The starting design is an antibody Fv modelled against a heavy-metal-associated domain-containing protein from Georgenia.

Target sequence: MTTTAATRSVFRAEGFSCPSCVAAIEKQVGRLPGVAGVSVKFASGRVEVDHLPDVVTTDEIVTAIGRAGYKAALSAF

Starting design: VH: EVQLVESGGGLVQPGGSLRLSCAASGLTLSYDYMRWVRQAPGKGLEWVSLIRILGRTHYADSVKGRFIISRHNSKNILYLQMNSLRAEDTAVYFCARVQGLFDKEVWGQGTAVTVSA VL: DIQLTQSPSFLSASVGDRVTITCRASQGIGKFLAWYQQKPGRAPKLLIYAASNLESGVPSRFSGSGSGTVFTLTISSLQPEDFATYYCQQSYGKSGTFGQGTKLEIK

Co-folded model of the target and the binder:
């Protein structure tokens, strides 16, 4: 019996000006199906997303971060 | 208040076509995965179609090639174009916003489609 | 597509009873399973998401458990308003398929 493992993808978001950016990104990304978790680090702009890539792609996650008002790109760290 | 309201259902003959509409208020359709789900009389729920935030679409095998999901972003309306209708497509059709981690799922009240000679 | 099989398909019970409904998936789906309640003529209502999380406004007598391939919905003490049809739905794949349903009726 194999349990499903989410993939962790990491993004760097730009344009953070206040702590409320964290909640905005978490809300927009967290509304996407197949997202199991979202963690945003205000100081670095690091966004970690646990997701099912077949359900929600990194491009869709980047789009959702953009809809929260911040440019983002897929990152290794 | 978040609302989804379906319309466009009715009686149609086999082989005919019908376009269902789902008008959204209190949400922006292009920000969410949206789907159509149907329920034949006395039967269970059947997933029909999905449109993703970047516009990619998916269909149940039973409707693939005959149904087209789409949306009009500025009107905030989701559509289901149903072609080559068959008796087995008779159902109440619901539109729904797909559940995410932090969002409440939203369903419309449904619109009835009857395919009969 | 991922197939979901509910058991039982039909259940007769009395007010106050404890009820358990099982959903089995044709492949592992992690915790990507939801439970819905539907009354005749109404849209489905979400009860449980991510296998075990209670949706806002749903009474605490409802609970869900499981992961992988076997999931349960439990109603700890049946109330008159709980007589309805219950569906599981997977959110692991793109299709979002449903179980066939469990109709819960008054004994």

Numbering runs sequentially along each chain, not by an antibody scheme. Binder residues carry a VH or VL prefix, and all others belong to the target. All structures and binding effects here are computed estimates that experiments would have to confirm.

The Fv sits across two target helices and the adjoining loops. CDR-H3 lies along G30, R31 and P33, at the end of one helix, while CDR-H2 covers D59, E60 and T63 on the other. CDR-H1 spans both, reaching R31, E60 and R67. The light chain rests on G34 and L52. Each variant is made from, and compared with, the template: the best design up to that point.

## Variant 1: VH L54P and G100F

VH L54 packs against target D59, E60 and T63, and VH G100 lightly brushes the stretch from G30 to P33. With L54P and G100F included, the binder is predicted to underperform the template by a wide margin, so neither is kept.

No reliable pose emerges. Proline may distort CDR-H2, and phenylalanine may not fit where glycine lies so near the target, but the two effects cannot be separated.

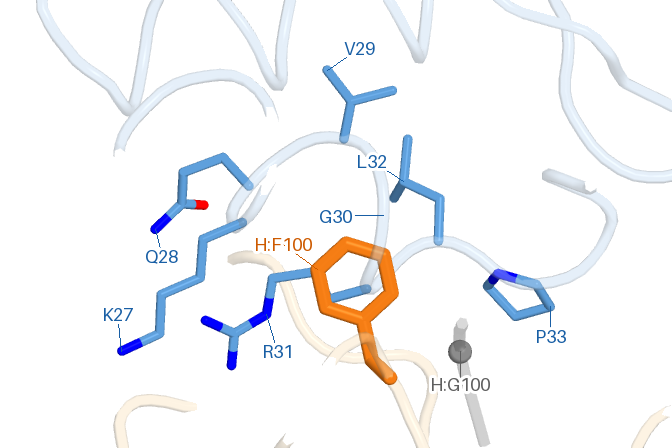
VH G100F overlaid on the template's pose beside target K27 to P33, with the old side chain gray, the new one orange and target residues blue. Dashes in these pictures mark polar contacts in a single prediction; some don't hold up in repeat predictions, and the text doesn't count them.

## Variant 2: VH R52L with VL I29V and F32L

VH R52 forms a salt bridge with target E60 and a hydrogen bond to the V55 backbone. VL F32 packs on G34 and L52, while VL I29 has no steady contact. Relative to the template, predicted binding deteriorates, and the variant is dropped.

Its placement on the target is uncertain. Plausibly, leucine at VH 52 leaves E60 short of a polar partner, and leucine at VL 32 covers less surface than an aromatic ring.

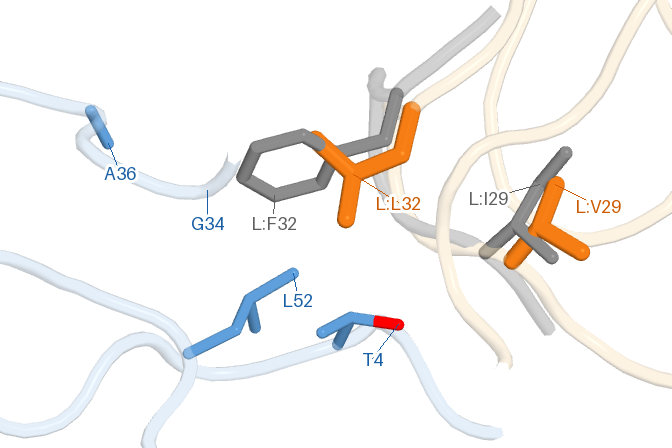
VL F32L and I29V overlaid on the template's pose, with target T4, G34, A36 and L52.

## Variant 3: VH S30T and L54F

VH S30 makes a backbone hydrogen bond to target R67, and VH L54 lies against the same helix at D59, E60 and T63. Given S30T and L54F, the model expects greatly diminished binding, and the template stands.

There is no dependable pose to inspect. Threonine retains the backbone group that bonds to R67, so suspicion falls more on phenylalanine, which may fit the helix surface less well than leucine.

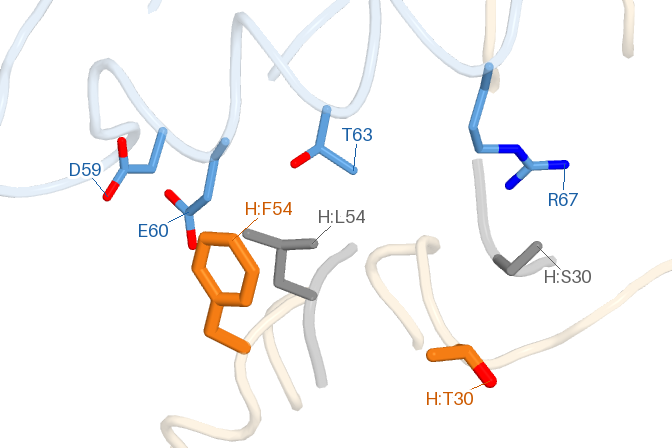
VH L54F and S30T with target D59, E60, T63 and R67.

## Variant 4: VH D103G

VH D103, in CDR-H3, packs on target R31 and forms a salt bridge with it. The predicted outcome of D103G is a gain of affinity, and this variant becomes the template.

Glycine makes no steady contact with the target, so the contacts do not explain the gain. It may let the loop settle more comfortably, and R31 still has an acidic partner in VH D32.

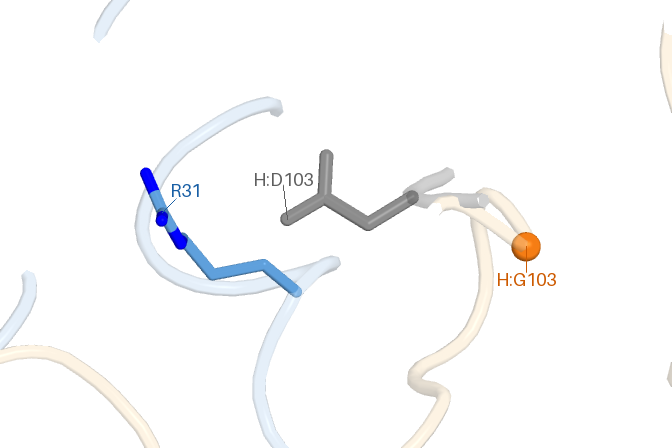
VH D103G with target R31.

## Variant 5: VH F102T with VL G93S

VH F102 packs on target E26 and G30, while VL G93 only grazes V55. In the model, F102T and G93S together seem to help, and both are carried forward.

VH T102 hydrogen-bonds to the backbone of K27 and R31, packs on K27 and G30, and keeps the main-chain bond to G30. VL S93 remains marginal, and VL K94 loses its packing on D54. The likely benefit is a small hydroxyl side chain meeting exposed backbone at the helix end, although the replacement is not tested alone.

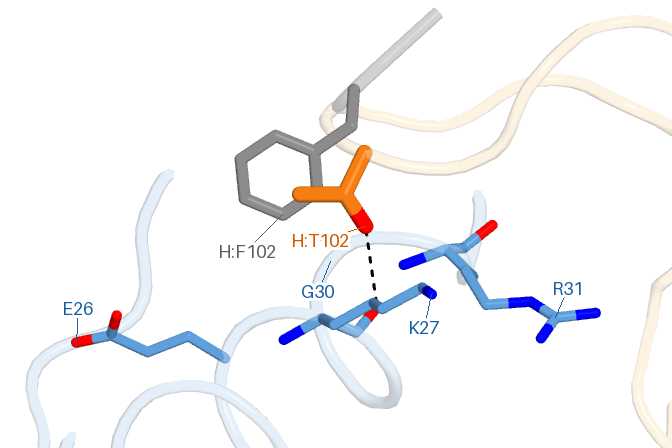
VH F102T with target E26, K27, G30 and R31.

## Variant 6: VH Q99L

VH Q99, in CDR-H3, sits at the fringe of target R31 and P33. With Q99L included, the binder is expected to track the template closely, and the replacement is not adopted.

Leucine only skims P33. The position probably lies too far from the target for added hydrophobicity to matter.

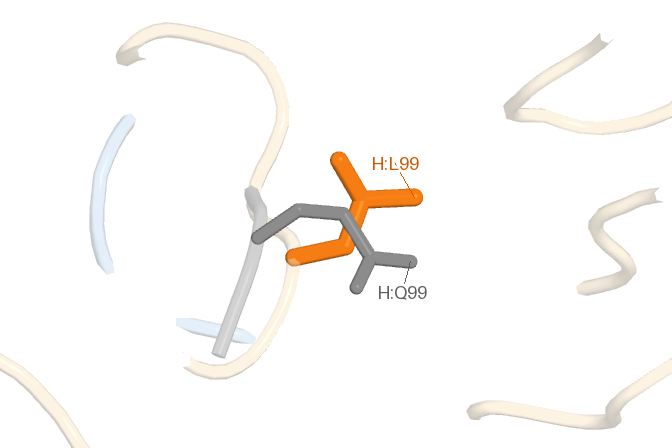
VH Q99L, with no target residue near enough to be drawn.

## Variant 7: VH R52S with VL F32W and K94R

VH R52 engages target E60 and the V55 backbone. VL F32 packs on G34, A36 and L52, and VL K94 makes only glancing contact with D54 and V55. Relative to the template, computed binding improves, and all three replacements are kept.

VH S52 hydrogen-bonds to E60, while the neighboring VH R56 takes over the E60 salt bridge and V55 backbone bond and also packs on T57. VL W32 extends the aromatic contact to V35. VL R94 packs on D54, forms a salt bridge with it and bonds to its backbone. Serine apparently makes room for a different arginine while staying polar, which leucine could not do. Any of these changes may contribute to the gain.

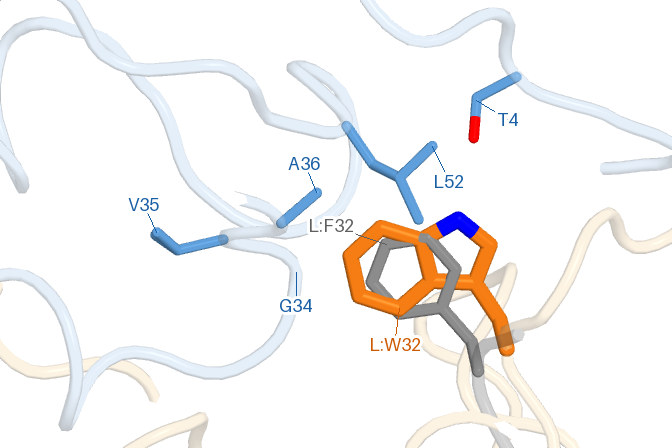
VL F32W with target T4, G34, V35, A36 and L52.

## Variant 8: VH R97L

VH R97, at the base of CDR-H3, places its positive charge close to that of target R31. Given R97L, the model expects sharply diminished binding, so arginine stays.

The variant has no convincing pose, and relief of charge repulsion would suggest the opposite result. Arginine here often supports the conformation of CDR-H3, and that role may outweigh the unfavorable pairing.

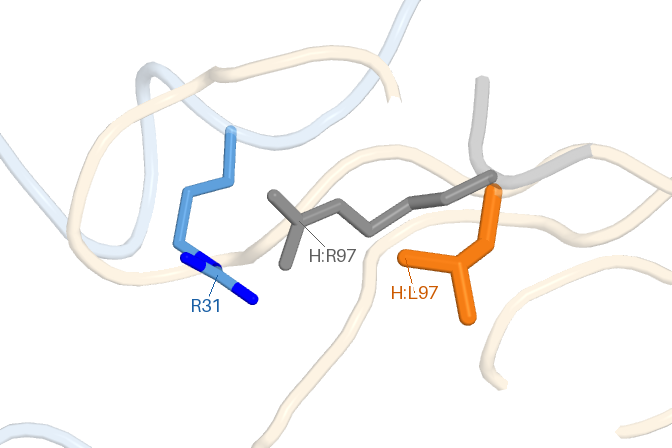
VH R97L overlaid on the template's pose, with target R31.

## Variant 9: VH R56Q with VL S95N

VH R56 pairs with target E60, bonds to the V55 backbone and packs on T57. VL S95 has no steady contact. The predicted outcome is a large loss of affinity, and the template is unchanged.

VH Q56 hardly reaches E60, and VL N95 stays clear of the target. The likelier cause is glutamine, which lacks the charge and length of arginine.

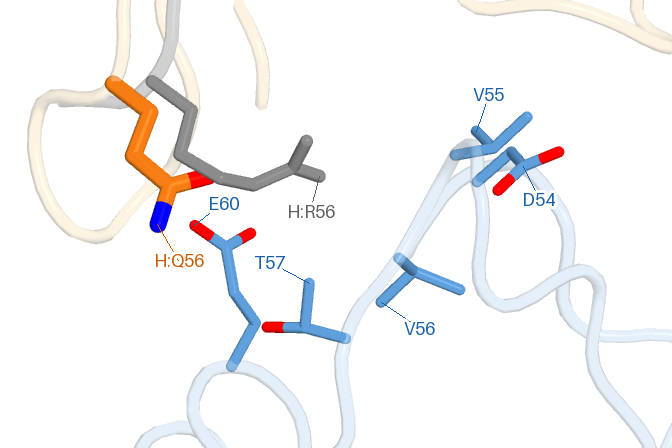
VH R56Q with target D54, V55, V56, T57 and E60.

## Variant 10: VH G100R

VH G100 lies in light contact with target G30, R31, L32 and P33. The G100R change seems to hurt predicted binding badly, and it is discarded.

The model cannot place this variant reliably. As with phenylalanine earlier, a large side chain may crowd the target or disturb a backbone shape that needs glycine. Here the replacement acts alone, showing that a residue with few contacts can still be important.

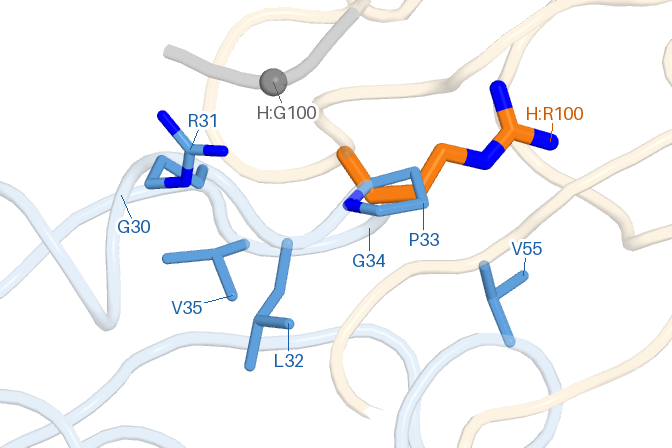
VH G100R overlaid on the template's pose, with target G30 to V35 and V55.

## Variant 11: VH Y31E, Y33Q and T102I

VH Y31 packs on target R67. VH Y33 packs on L32, P33, V56 and E60 and hydrogen-bonds to E60 and the V55 backbone. VH T102 bonds to the backbone of K27 and R31. With these three replacements, the binder is predicted to fall far short of the template, and none is kept.

VH E31 still packs on R67 and adds a salt bridge with R31, while VH G100 gains a main-chain bond to R31. However, VH Q33 retains only packing on P33, VH I102 holds only G30, and VL W32 loses V35. Losing the central tyrosine and the threonine hydroxyl probably outweighs the additions.

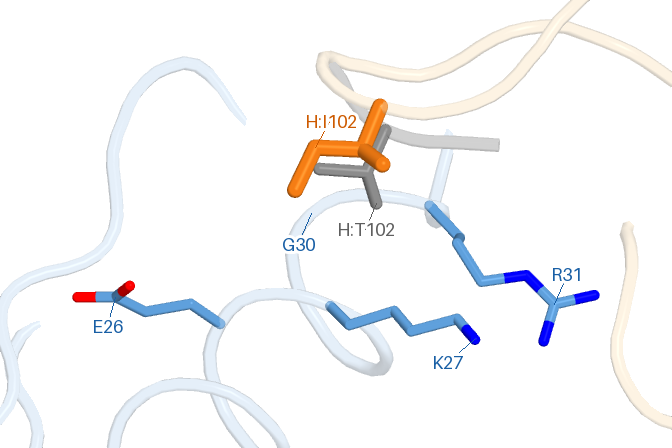
VH T102I with target E26, K27, G30 and R31.

## Variant 12: VH R56K

VH R56 links target V55, T57 and E60. Relative to the template, modelled binding deteriorates with R56K, and arginine is retained.

Lysine keeps the positive charge yet makes only faint contact with E60. Charge alone thus appears insufficient: the longer reach and multiple hydrogen-bond donors of arginine probably let it engage an acid and a backbone carbonyl at once.

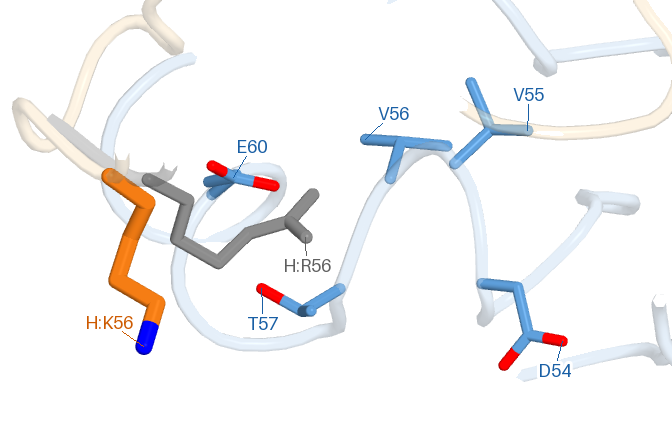
VH R56K with target D54, V55, V56, T57 and E60.

## Variant 13: VH D32S, S52D and L54N

VH D32 forms a salt bridge with target R31, VH S52 hydrogen-bonds to E60, and VH L54 packs on D59, E60 and T63. Given these replacements, the model expects much weaker binding, and the template stands.

No trustworthy pose results. Each change is a plausible liability: serine removes the counter-charge to R31, aspartate puts an acid beside E60, and asparagine gives up the nonpolar surface of leucine.

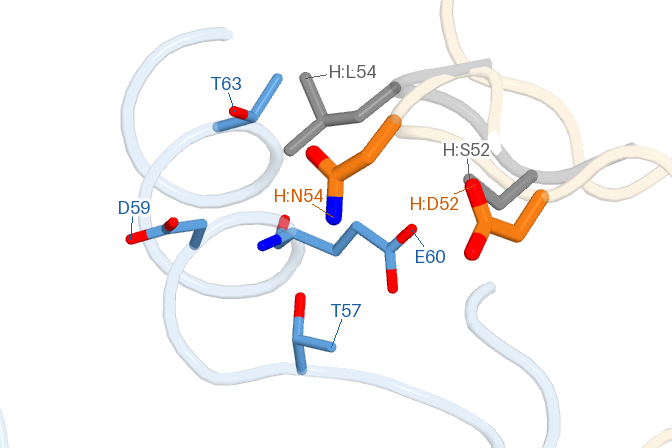
VH L54N and S52D overlaid on the template's pose, with target T57, D59, E60 and T63.

## Variant 14: VH S52Y and R56F with VL Y92N

VH S52 and R56 both engage target E60, and VL Y92 packs on L52. The predicted outcome is a severe loss of affinity, so the variant is set aside.

The binding mode is unresolved. Two aromatic rings may crowd the polar site around E60 while removing its salt bridge, and asparagine probably covers L52 less well than tyrosine.

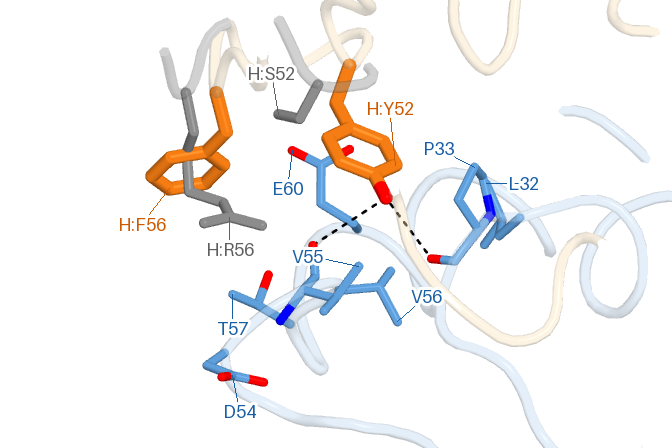
VH R56F and S52Y with target L32, P33, D54 to T57 and E60.

## Variant 15: VH Y31G and R56S with VL S93R

VH Y31 packs on target R67, VH R56 engages V55, T57 and E60, and VL S93 grazes V55. Together, the changes seem to hurt predicted binding greatly, and they are not kept.

VH G31 only brushes R31 and R67, and VH S56 has no steady contact. VL R93 forms a salt bridge with D54, VL R94 reaches E60 and the V55 backbone, and VH G100 gains a main-chain bond to R31. These new contacts apparently cannot make up for the lost tyrosine and arginine.

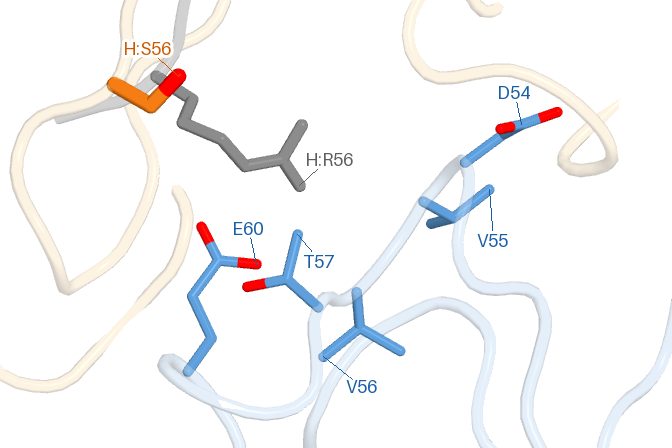
VH R56S with target D54, V55, V56, T57 and E60.

## The resulting design

The best design overall is variant 7, which carries VH R52S, F102T and D103G with VL F32W, G93S and K94R. It is predicted to bind far better than the starting design, and its interface is modelled with confidence.

Final design: VH: EVQLVESGGGLVQPGGSLRLSCAASGLTLSYDYMRWVRQAPGKGLEWVSLISILGRTHYADSVKGRFIISRHNSKNILYLQMNSLRAEDTAVYFCARVQGLTGKEVWGQGTAVTVSA VL: DIQLTQSPSFLSASVGDRVTITCRASQGIGKWLAWYQQKPGRAPKLLIYAASNLESGVPSRFSGSGSGTVFTLTISSLQPEDFATYYCQQSYSRSGTFGQGTKLEIK

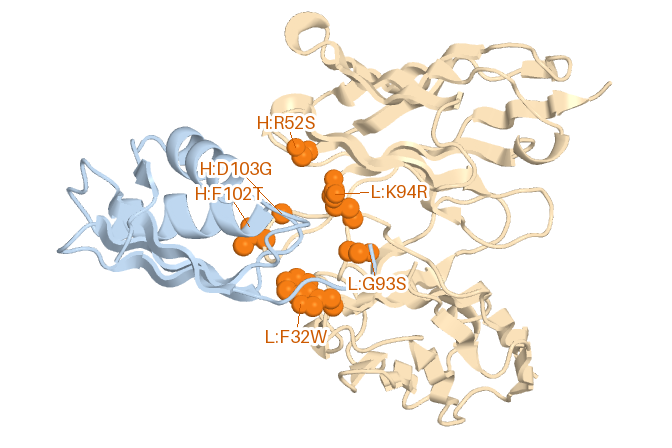
The final complex, with the target pale blue, the binder pale orange and side chains that differ from the start shown as orange spheres.

## What the predictions favor

Around target D54, V55 and E60, the predictions favor hydrogen-bond donors with the right reach: tyrosine at VH 33, a small serine at VH 52 beside arginine at VH 56, and arginine at VL 94. In this arrangement, even lysine is a poorer substitute at VH 56.

At the helix end from K27 to R31, they favor main-chain pairing through VH L101 and T102, a small hydroxyl side chain at VH 102, glycine at VH 100 and 103, and aspartate at VH 32 opposite R31. The best design also uses aliphatic VH I53 and L54 against E60 and T63, VH V98 on P33, VH Y31 on R67, and aromatic VL W32 and Y92 over G34 to A36 and L52. Many of these preferences rest on combined replacements or on contacts alone.

The predictions argue against bulk at VH 100, against leucine in place of VH R97 and, less directly, against replacing VH L54 or putting acidic or bulky hydrophobic residues at VH 52. Salt bridges alone are a poor guide here: removing one improves predicted binding, while adding others does not rescue variants that give up well-fitted contacts.